Interviewer: This site on the antirestriction protein ArdC from Litorivivens sets greasy side chains, including a tryptophan, beside helices bearing acidic ones. A binder has to cover the first kind while accommodating the charges of the second. Ours is a helical minibinder of 82 residues.

The target sequence: MIRHFVLLKWNQTLSEEQLTTFNAAYAALPEQVTSIRNIAHGPDKQFYPGNYDYVLMLDFDNKADLDDYVASPAHAELLEKVVGPFLEGWAIAQIEI

The starting binder: SMSDREKAVEYGLEVASKFKSGEISEEEFVRGVYEVARMAVLSPEADAKDIIEGSLEAVAELLGEEDPTYKLFERNLLMAGM

Folding the sequences together gives this model.
């Protein structure tokens, strides 16, 4: 199984409404991309300085399923219209579990 | 015939050139850059990392690393892996 991590840094302070929209969009993602086996997402707890602002974790059976997610219209729409406009920076990583 | 890598690089150069010339909108440009990423990850022939790095290198050679169109190309192509 492949675990995909995404850390996001915002370019501005998000409103409560904007954050609610982001939470809903990520929560809906498994219905649009059925190869997603597990999802966790939410705002960072800000326990330490230098942390990112938001975290996403997705599990896939294999790399091909991760690649299908990356190629999916649902992913492209989320990046272009939901997350991308507010994004200053990001980091991604994959591990085998 | 062209390899998957050559096809993706050629398409990336076309998208970057058209945006720099004003032939396509920013929305069309971003969708074109995501298509390069899609070509890269769906290729059965080549490593997606090699295709992405090759596309970045080709567009940087065409426009220069300091060119605003190159910087937008790089940002959107790397962001597509989120």
């Amino acid at each position: 199984m492949i675990r995909h991590f995404v850390l996001l840094k915002w370019n501005q302070t998000l409103s409560e409404e904007q954050l609610t929209t982001f939470n809903a969009a990520y929560a809906a993602l498994p219905e649009q991309v059925t190869s997603i086996r597990n999802i966790a997402h939410g705002p960072d707890k800000q326990f330490y300085p230098g942390n990112y602002d938001y975290v996403l974790m997705l599990d896939f059976d294999n790399k091909a399923d991760l690649d299908d997610y990356v190629a999916s219209p649902a992913h492209a729409e989320l990046l272009e219209k939901v997350v991308g406009p507010f994004l200053e920076g990001w980091a991604i990583a994959q591990i085998e579990i | 015939s062209m390899s998957d890598r050559e096809k993706a690089v050629e398409y990336g150069l076309e998208v970057a050139s058209k945006f720099k010339s004003g032939e396509i909108s920013e929305e069309e440009f971003v969708r074109g850059v995501y298509e390069v990423a899609r070509m890269a990850v769906l290729s059965p022939e080549a490593d997606a990392k090699d295709i992405i790095e090759g596309s970045l290198e080709a567009v940087a050679e065409l426009l220069g690393e300091e060119d605003p169109t190159y910087k937008l190309f790089e940002r959107n192509l790397l962001m597509a892996g989120m």

How do the two meet?

Designer: Every structure and outcome here is a computational prediction, and none is a measurement. On the binder's second helix, Arg31 forms a salt bridge with target Glu80, while Tyr34, Arg38, Val41 and Leu42 lie against the target's helices. The binder's fourth helix brings Arg75 and Met79 to target Leu87 and Trp90, and its terminal Met82 reaches in among target Val6, Leu8, Leu79, Leu87 and Trp90. Each round starts from the incumbent, the best design so far, and is judged against it.

Interviewer: Would you expect isoleucine in place of binder Val59 to destabilise the complex?

Designer: No, its predicted stability stays about the same. The position is on the third helix, and neither side chain keeps up any contact with the target. The starting design remains the incumbent.

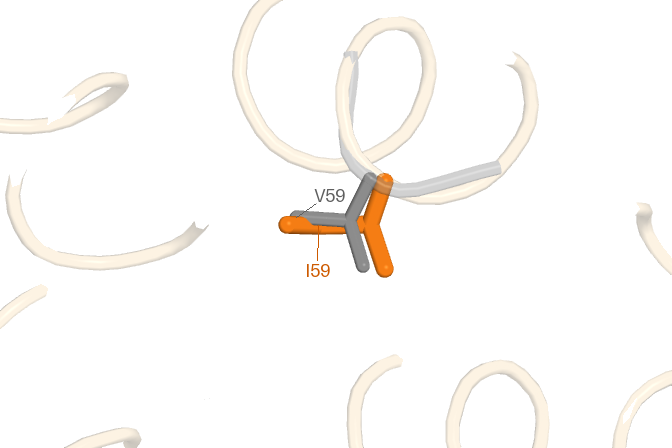
Isoleucine in place of binder Val59, with no target residue near enough to draw; close-ups show old side chains in gray, new ones in orange and target residues in blue. Throughout, dashed lines are the polar contacts of just the one model drawn; a bond that most other predictions lack is treated as absent in the text.

Interviewer: Take histidine in place of Val41, tyrosine in place of Arg75 and tryptophan in place of Met79. Better binder, worse or equivalent?

Designer: Far worse, by prediction. In the incumbent, Val41 rests against target Asp67 and Val70, and the other two engage target Leu87 and Trp90. The variant cannot be placed reliably on the target. Three new rings may crowd the interface, but this round cannot apportion the blame.

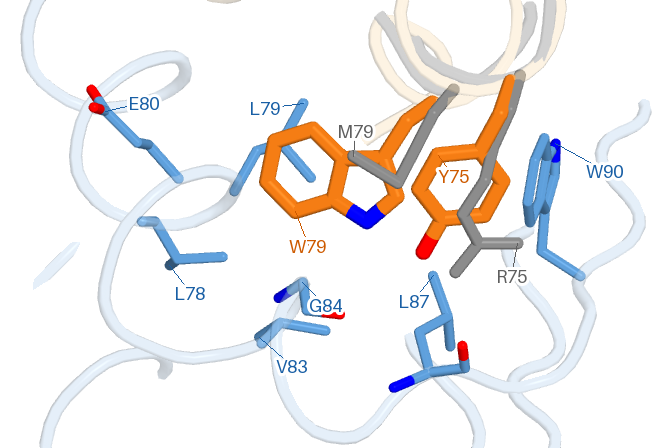
Tryptophan in place of binder Met79 and tyrosine in place of Arg75, laid onto the incumbent's pose near target Leu79, Leu87 and Trp90.

Interviewer: Do lysine in place of Arg31 and phenylalanine in place of Leu78 leave the binder's affinity intact?

Designer: No, predicted affinity drops. Lysine still touches target Glu80 but loses the salt bridge. On the fourth helix, phenylalanine lies against target Trp90, which leucine only grazes, and binder Arg75 gains a hydrogen bond to the backbone of target Glu88. The lost charge pairing may outweigh those gains, though neither swap is seen alone.

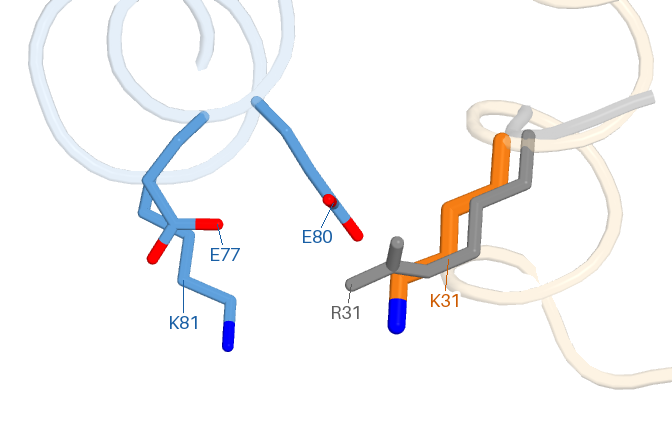
Lysine in place of binder Arg31, beside target Glu77, Glu80 and Lys81.

Interviewer: Would glutamine in place of binder Met82 destabilise the complex?

Designer: Yes, that is the prediction. Glutamine keeps contact with target Val6, Leu79 and Trp90 but loses Leu8 and Leu87, and one backbone hydrogen bond moves from target His75 to His4. A polar amide probably gives up water here without enough compensation from its greasy neighbours.

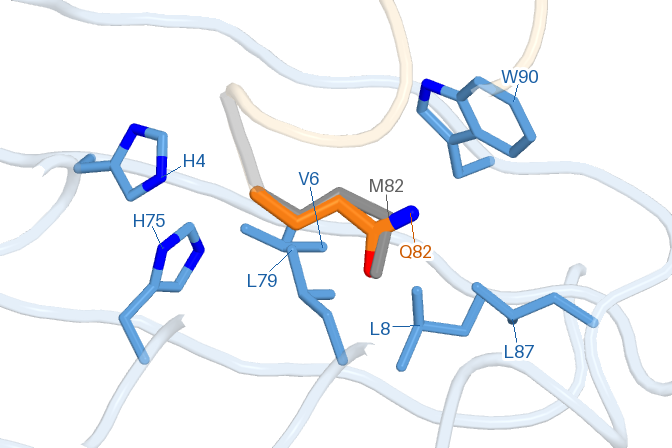
Glutamine in place of binder Met82, among target His4, Val6, Leu8, Leu79, Leu87 and Trp90.

Interviewer: Evaluate isoleucine in place of binder Val41: better, worse or equivalent?

Designer: A worse binder, as modelled. Both residues sit against target Asp67 and Val70, and binder Arg75 even adds a hydrogen bond to the backbone of target Glu88. The contacts don't explain the loss; perhaps room for the extra carbon is short.

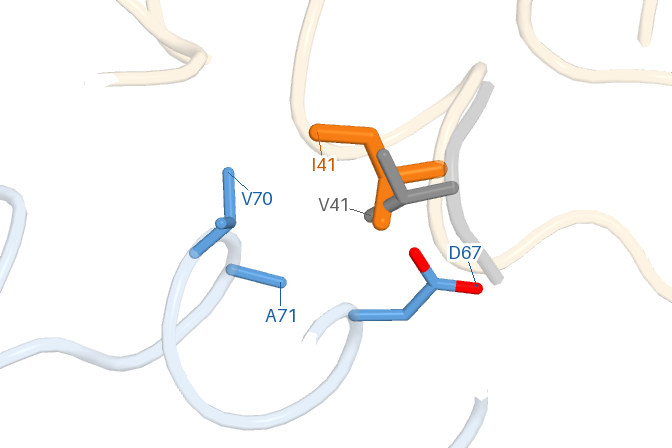
Isoleucine in place of binder Val41, facing target Asp67, Val70 and Ala71.

Interviewer: Does tryptophan in place of binder Met79, on its own, leave affinity intact?

Designer: No, predicted affinity falls sharply. Methionine fits against target Leu87 and Trp90, whereas the tryptophan variant has no dependable bound arrangement. I infer that a slim, flexible chain fits where a rigid double ring cannot. This swap could by itself account for the earlier triple's result, although that doesn't clear its companions.

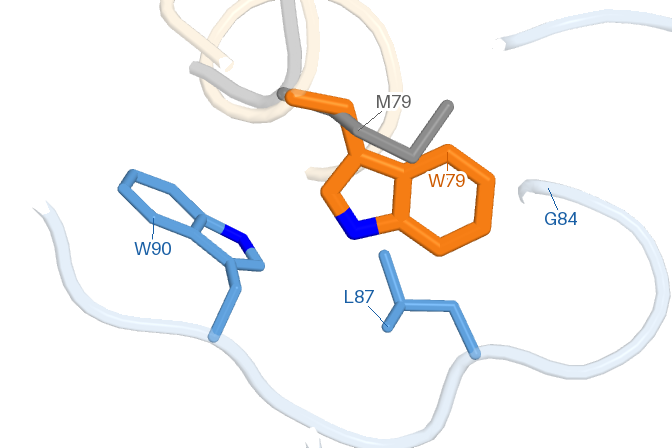
Tryptophan in place of binder Met79, with target Gly84, Leu87 and Trp90.

Interviewer: Now the binder gets methionine in place of Arg31 and lysine in place of Arg75. Would you expect a less stable complex?

Designer: Yes, it is predicted to be less stable. The new residues still touch target Glu80 and Trp90 respectively, and binder Glu27 now leans on that glutamate too. But the salt bridge is gone, as is the hydrogen bond to the backbone of target Leu87. Lysine retains arginine's charge without its reach or its broad array of donors. Either loss could matter.

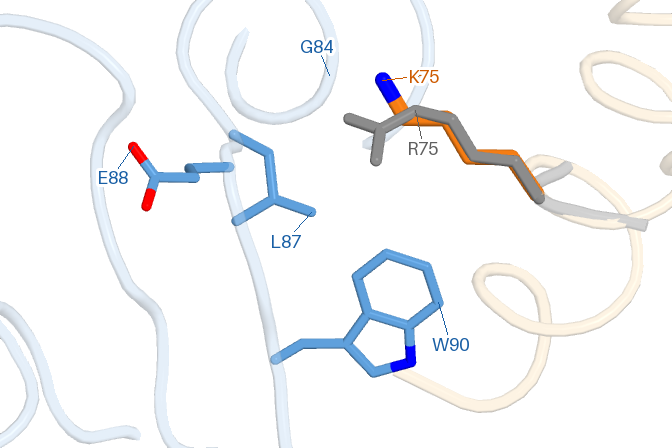
Lysine in place of binder Arg75, near target Leu87, Glu88 and Trp90.

Interviewer: How does alanine in place of binder Met82 rate: better, worse or equivalent?

Designer: About equivalent in the prediction. Of methionine's many contacts, only the one with target Trp90 survives, so the contacts don't account for this. Possibly methionine pays for immobilising its flexible chain, while alanine avoids both that cost and glutamine's buried polarity. The starting design stays the incumbent.

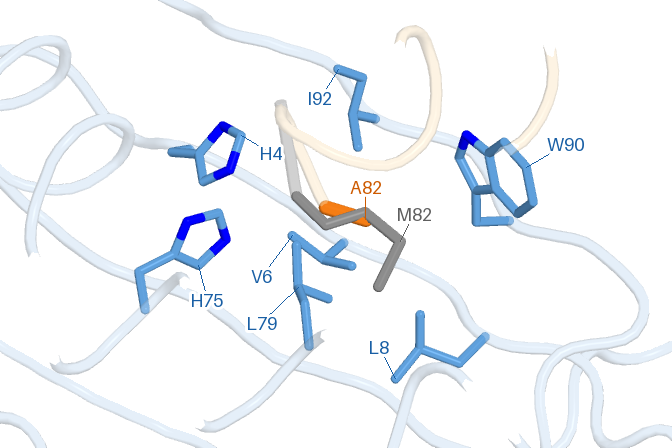
Alanine in place of binder Met82, with target Val6, Leu8, Leu79 and Trp90.

Interviewer: Is affinity unchanged with isoleucine in place of binder Met82?

Designer: No, predicted affinity actually increases. Isoleucine nestles against target Val6, Leu8, Leu79 and Trp90 and keeps the backbone hydrogen bond to target Tyr69, while letting go of target Leu87 and His75. A stiffer, branched hydrophobe may fill the space with less freedom to lose. This variant becomes the incumbent.

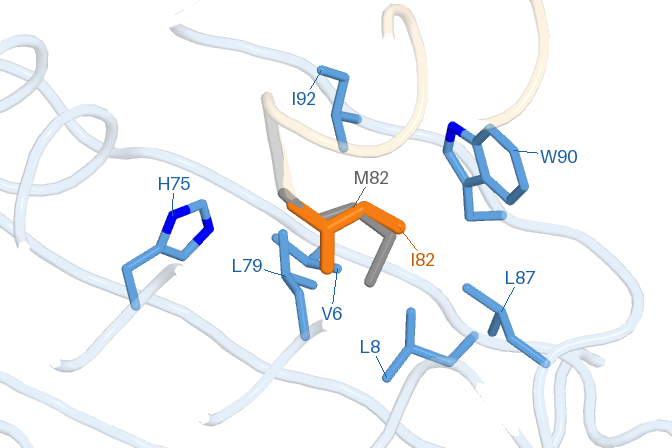
Isoleucine in place of binder Met82, among target Val6, Leu8, Leu79, Trp90 and Ile92.

Interviewer: Would you expect alanine in place of binder Gly54 to destabilise the complex?

Designer: No, computed stability is much the same. Alanine generally suits a helix better than glycine, but neither engages the target from this spot on the third helix. A backbone hydrogen bond appears between binder Ala80 and target His75 without evident benefit, and the swap is not kept.

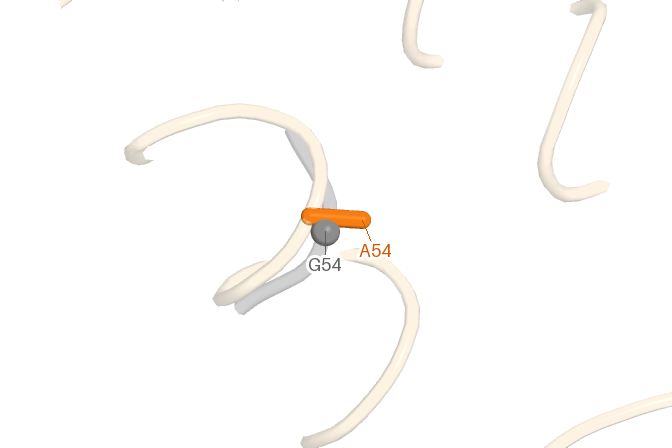
Alanine in place of binder Gly54, with no target residue close enough to show.

Interviewer: Evaluate isoleucine in place of Thr69: better binder, worse or equivalent?

Designer: Roughly equivalent, as predicted. This fourth-helix position makes no lasting contact with the target either way. The same bond from binder Ala80 to target His75 appears, and the incumbent stands.

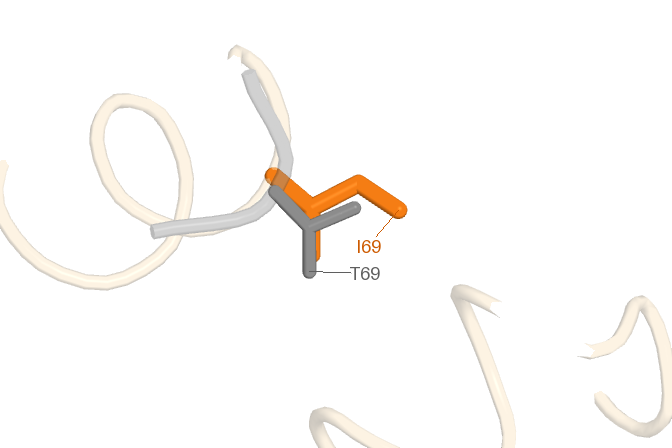
Isoleucine in place of binder Thr69, with no target residue within drawing range.

Interviewer: Does the binder's affinity stay intact with aspartate in place of Tyr34, leucine in place of Val41 and tyrosine in place of Arg75?

Designer: No, it is predicted to drop steeply. Tyr34 lies across target Leu79 and Glu80, and the short aspartate holds neither. Leucine keeps valine's neighbours, while the new tyrosine stays on target Trp90 but loses the hydrogen bond to target Leu87. Binder Met79 picks up target Leu79, yet binder Arg31 loses its salt bridge and Arg38 leaves target Ala71. The second helix seems to loosen, though I can't pin that on one swap.

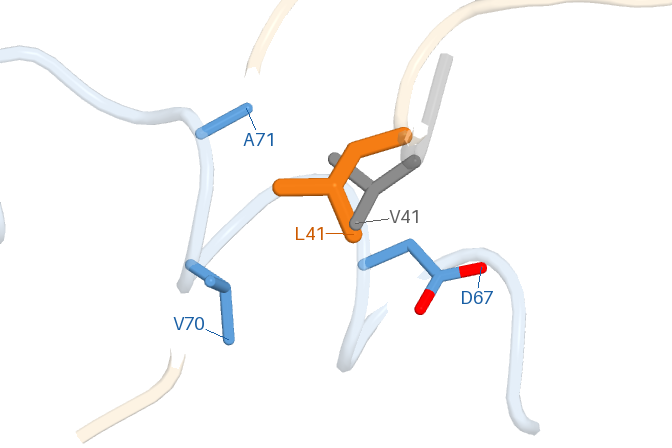
Leucine in place of binder Val41, beside target Asp67, Val70 and Ala71.

Interviewer: Would glutamine in place of binder Val41, together with glycine in place of Met79, destabilise the complex?

Designer: Yes, severely, according to the prediction, and no trustworthy bound structure emerges. Glycine has no side chain to cover target Leu87 and Trp90 and can weaken a helix. Glutamine is longer and more polar than the valine that meets target Asp67, Val70 and Ala71. Either or both could be responsible.

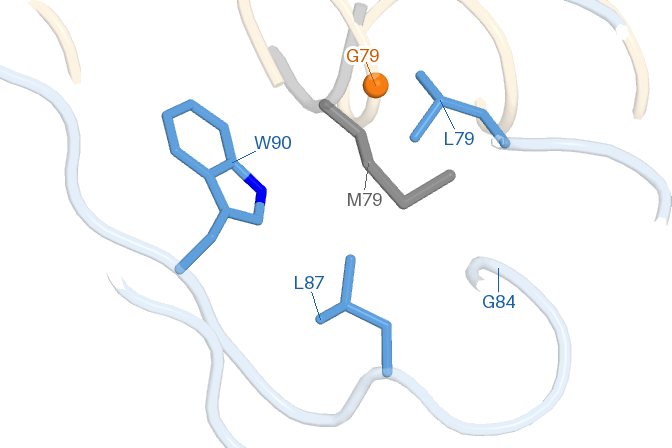
Glycine in place of binder Met79, with target Leu79, Gly84, Leu87 and Trp90.

Interviewer: Consider tyrosine in place of Ala46, valine in place of Ser55 and glutamine in place of Asn76. Better binder, worse or equivalent?

Designer: Better, by prediction. They sit in a loop, the third helix and the fourth helix respectively, and none has a persistent target contact before or after. Elsewhere, binder Tyr34 leaves target Glu80 and hydrogen-bonds to target His75 and the backbone of Val70, while binder Arg38 bonds to the backbone of target Ala71. That suggests an indirect adjustment of the binding face, with no single swap to credit. All three join the incumbent.

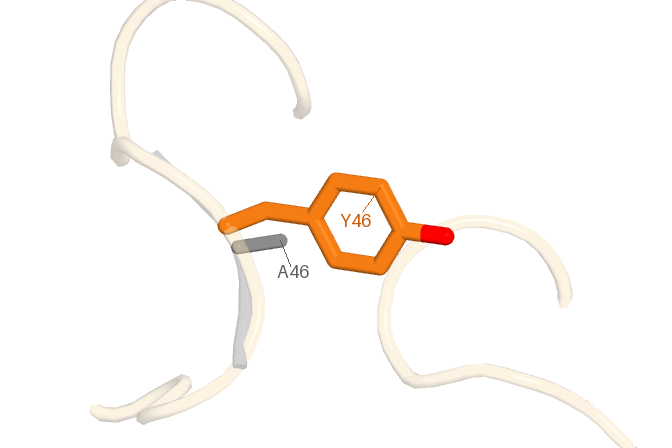
Tyrosine in place of binder Ala46, with no target residue near enough to appear.

Interviewer: Do alanine in place of Gly54 and leucine in place of Gly81 leave the binder's affinity where it is?

Designer: No, modelled affinity rises. Ala54 stays clear of the target. At the end of the fourth helix, Leu81 trades glycine's backbone hydrogen bond to target His4 for glancing contact with target His4, Val70 and Ile92. Binder Ile82 gains target Ile92 and loses Leu8, and binder Tyr34 gives up its new hydrogen bonds. Since Ala54 alone makes little difference in an earlier incumbent, leucine is the likelier contributor, perhaps by firming the helix end, but they may cooperate. Both are carried forward.

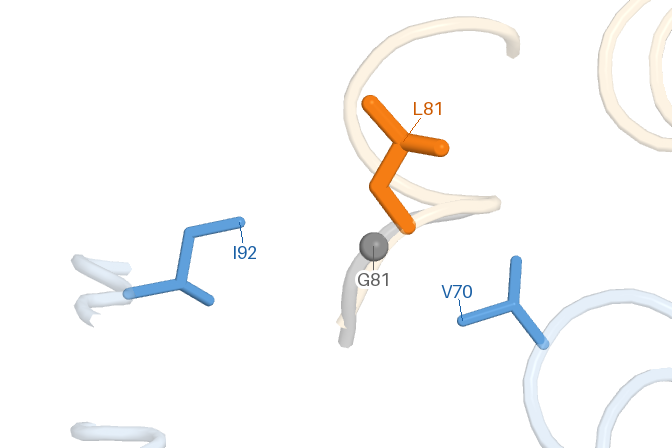
Leucine in place of binder Gly81, near target Val70 and Ile92.

Interviewer: Would you expect valine in place of both binder Arg75 and Ile82 to destabilise the complex?

Designer: Yes, the modelled complex is less stable. Arg75 bonds to the backbone of target Leu87 and Glu88 and lies on Trp90; valine merely brushes that ring. At the terminus, valine keeps target Trp90 but loses target Leu79, Ile92 and a backbone hydrogen bond to His4. Both replacements look too short for the old contacts, though their costs can't be separated.

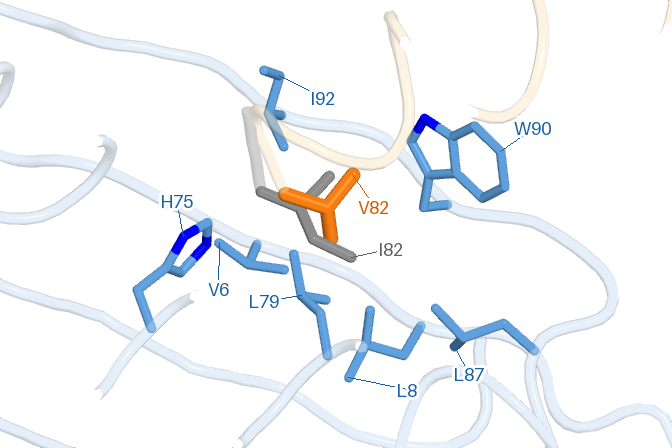
Valine in place of binder Ile82, among target Val6, Leu79, Trp90 and Ile92.

Interviewer: Evaluate isoleucine in place of Arg31, aspartate in place of Leu42 and phenylalanine in place of Met79: better binder, worse or equivalent?

Designer: Much worse in the prediction. Isoleucine forfeits the salt bridge to target Glu80, although binder Glu27 also ceases to sit near that like charge. Aspartate exchanges leucine's contact with target Ala71 for a probably repulsive position near target Asp68. Phenylalanine adds target Leu79 and Gly84 to methionine's contacts, but in this company I can't tell whether it helps or crowds.

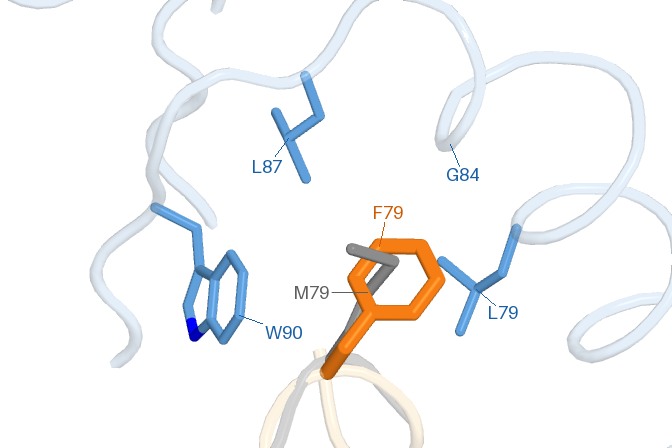
Phenylalanine in place of binder Met79, beside target Leu79, Gly84, Leu87 and Trp90.

Interviewer: Does alanine in place of binder Val41 leave affinity intact?

Designer: Yes, predicted affinity is essentially intact. Alanine still reaches target Asp67 and Val70, so a methyl group appears sufficient here. With no clear gain, the incumbent keeps valine.

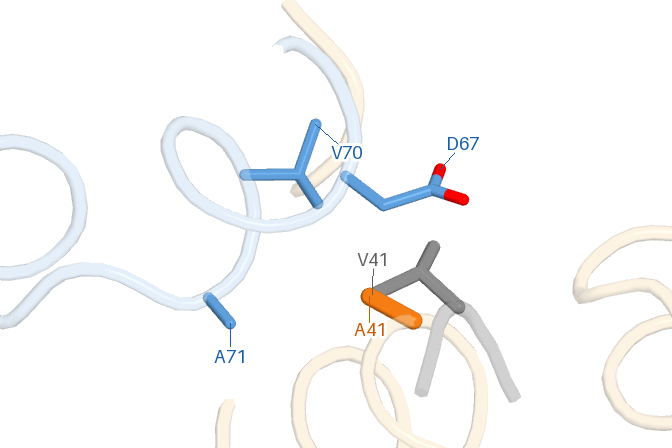
Alanine in place of binder Val41, facing target Asp67, Val70 and Ala71.

Interviewer: And in this incumbent, would isoleucine in place of Val41 destabilise the complex?

Designer: Yes, predicted stability falls, as it does in the starting design. The partners are still target Asp67 and Val70, so the contacts offer no cause. With alanine tolerated and isoleucine twice disfavoured, a size limit is a reasonable inference.

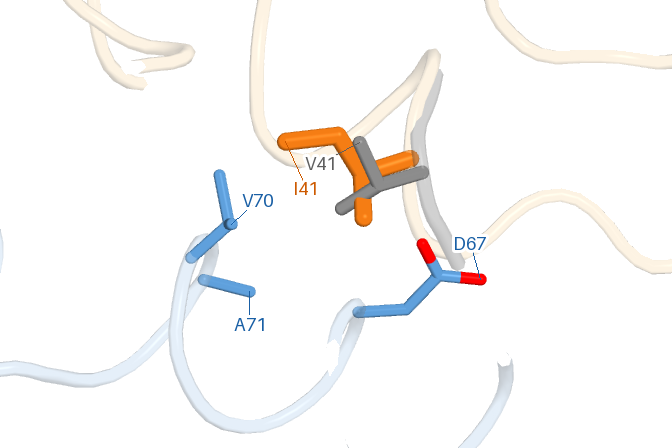
Isoleucine in place of binder Val41, next to target Asp67, Val70 and Ala71.

Interviewer: Which design comes out best overall?

Designer: The one carrying Tyr46, Ala54, Val55, Gln76, Leu81 and Ile82. It is predicted to be a far better binder than the start, and its interface is modelled with confidence.

Its sequence: SMSDREKAVEYGLEVASKFKSGEISEEEFVRGVYEVARMAVLSPEYDAKDIIEAVLEAVAELLGEEDPTYKLFERQLLMALI

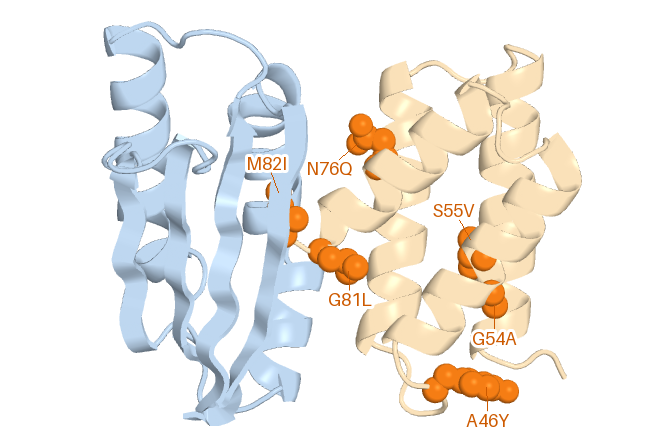
The whole final complex, with the target in pale blue, the binder in pale orange and side chains that differ from the start as orange spheres.

Interviewer: So what does this target want from a binder?

Designer: The predictions favour hydrophobic side chains of the proper shape around target Trp90. That means isoleucine at binder position 82, also reaching target Leu79 and Ile92, and methionine at binder position 79, against target Leu87. They favour keeping binder Arg31 for its salt bridge to target Glu80, Arg75 for its bonds to the target's backbone, and Tyr34 and Leu42 against the target's helices, although the evidence for those four comes only from combined swaps. Binder position 41 is best kept small, as valine or alanine. Grouped swaps with little or no direct contact can also help, perhaps by shaping the helices.

What the predictions disfavour in the binder is glutamine at 82, tryptophan at 79 and isoleucine at 41. Less certainly, they argue against glycine at 79, losing the arginines' polar bonds, and putting aspartate opposite the target's acidic helices.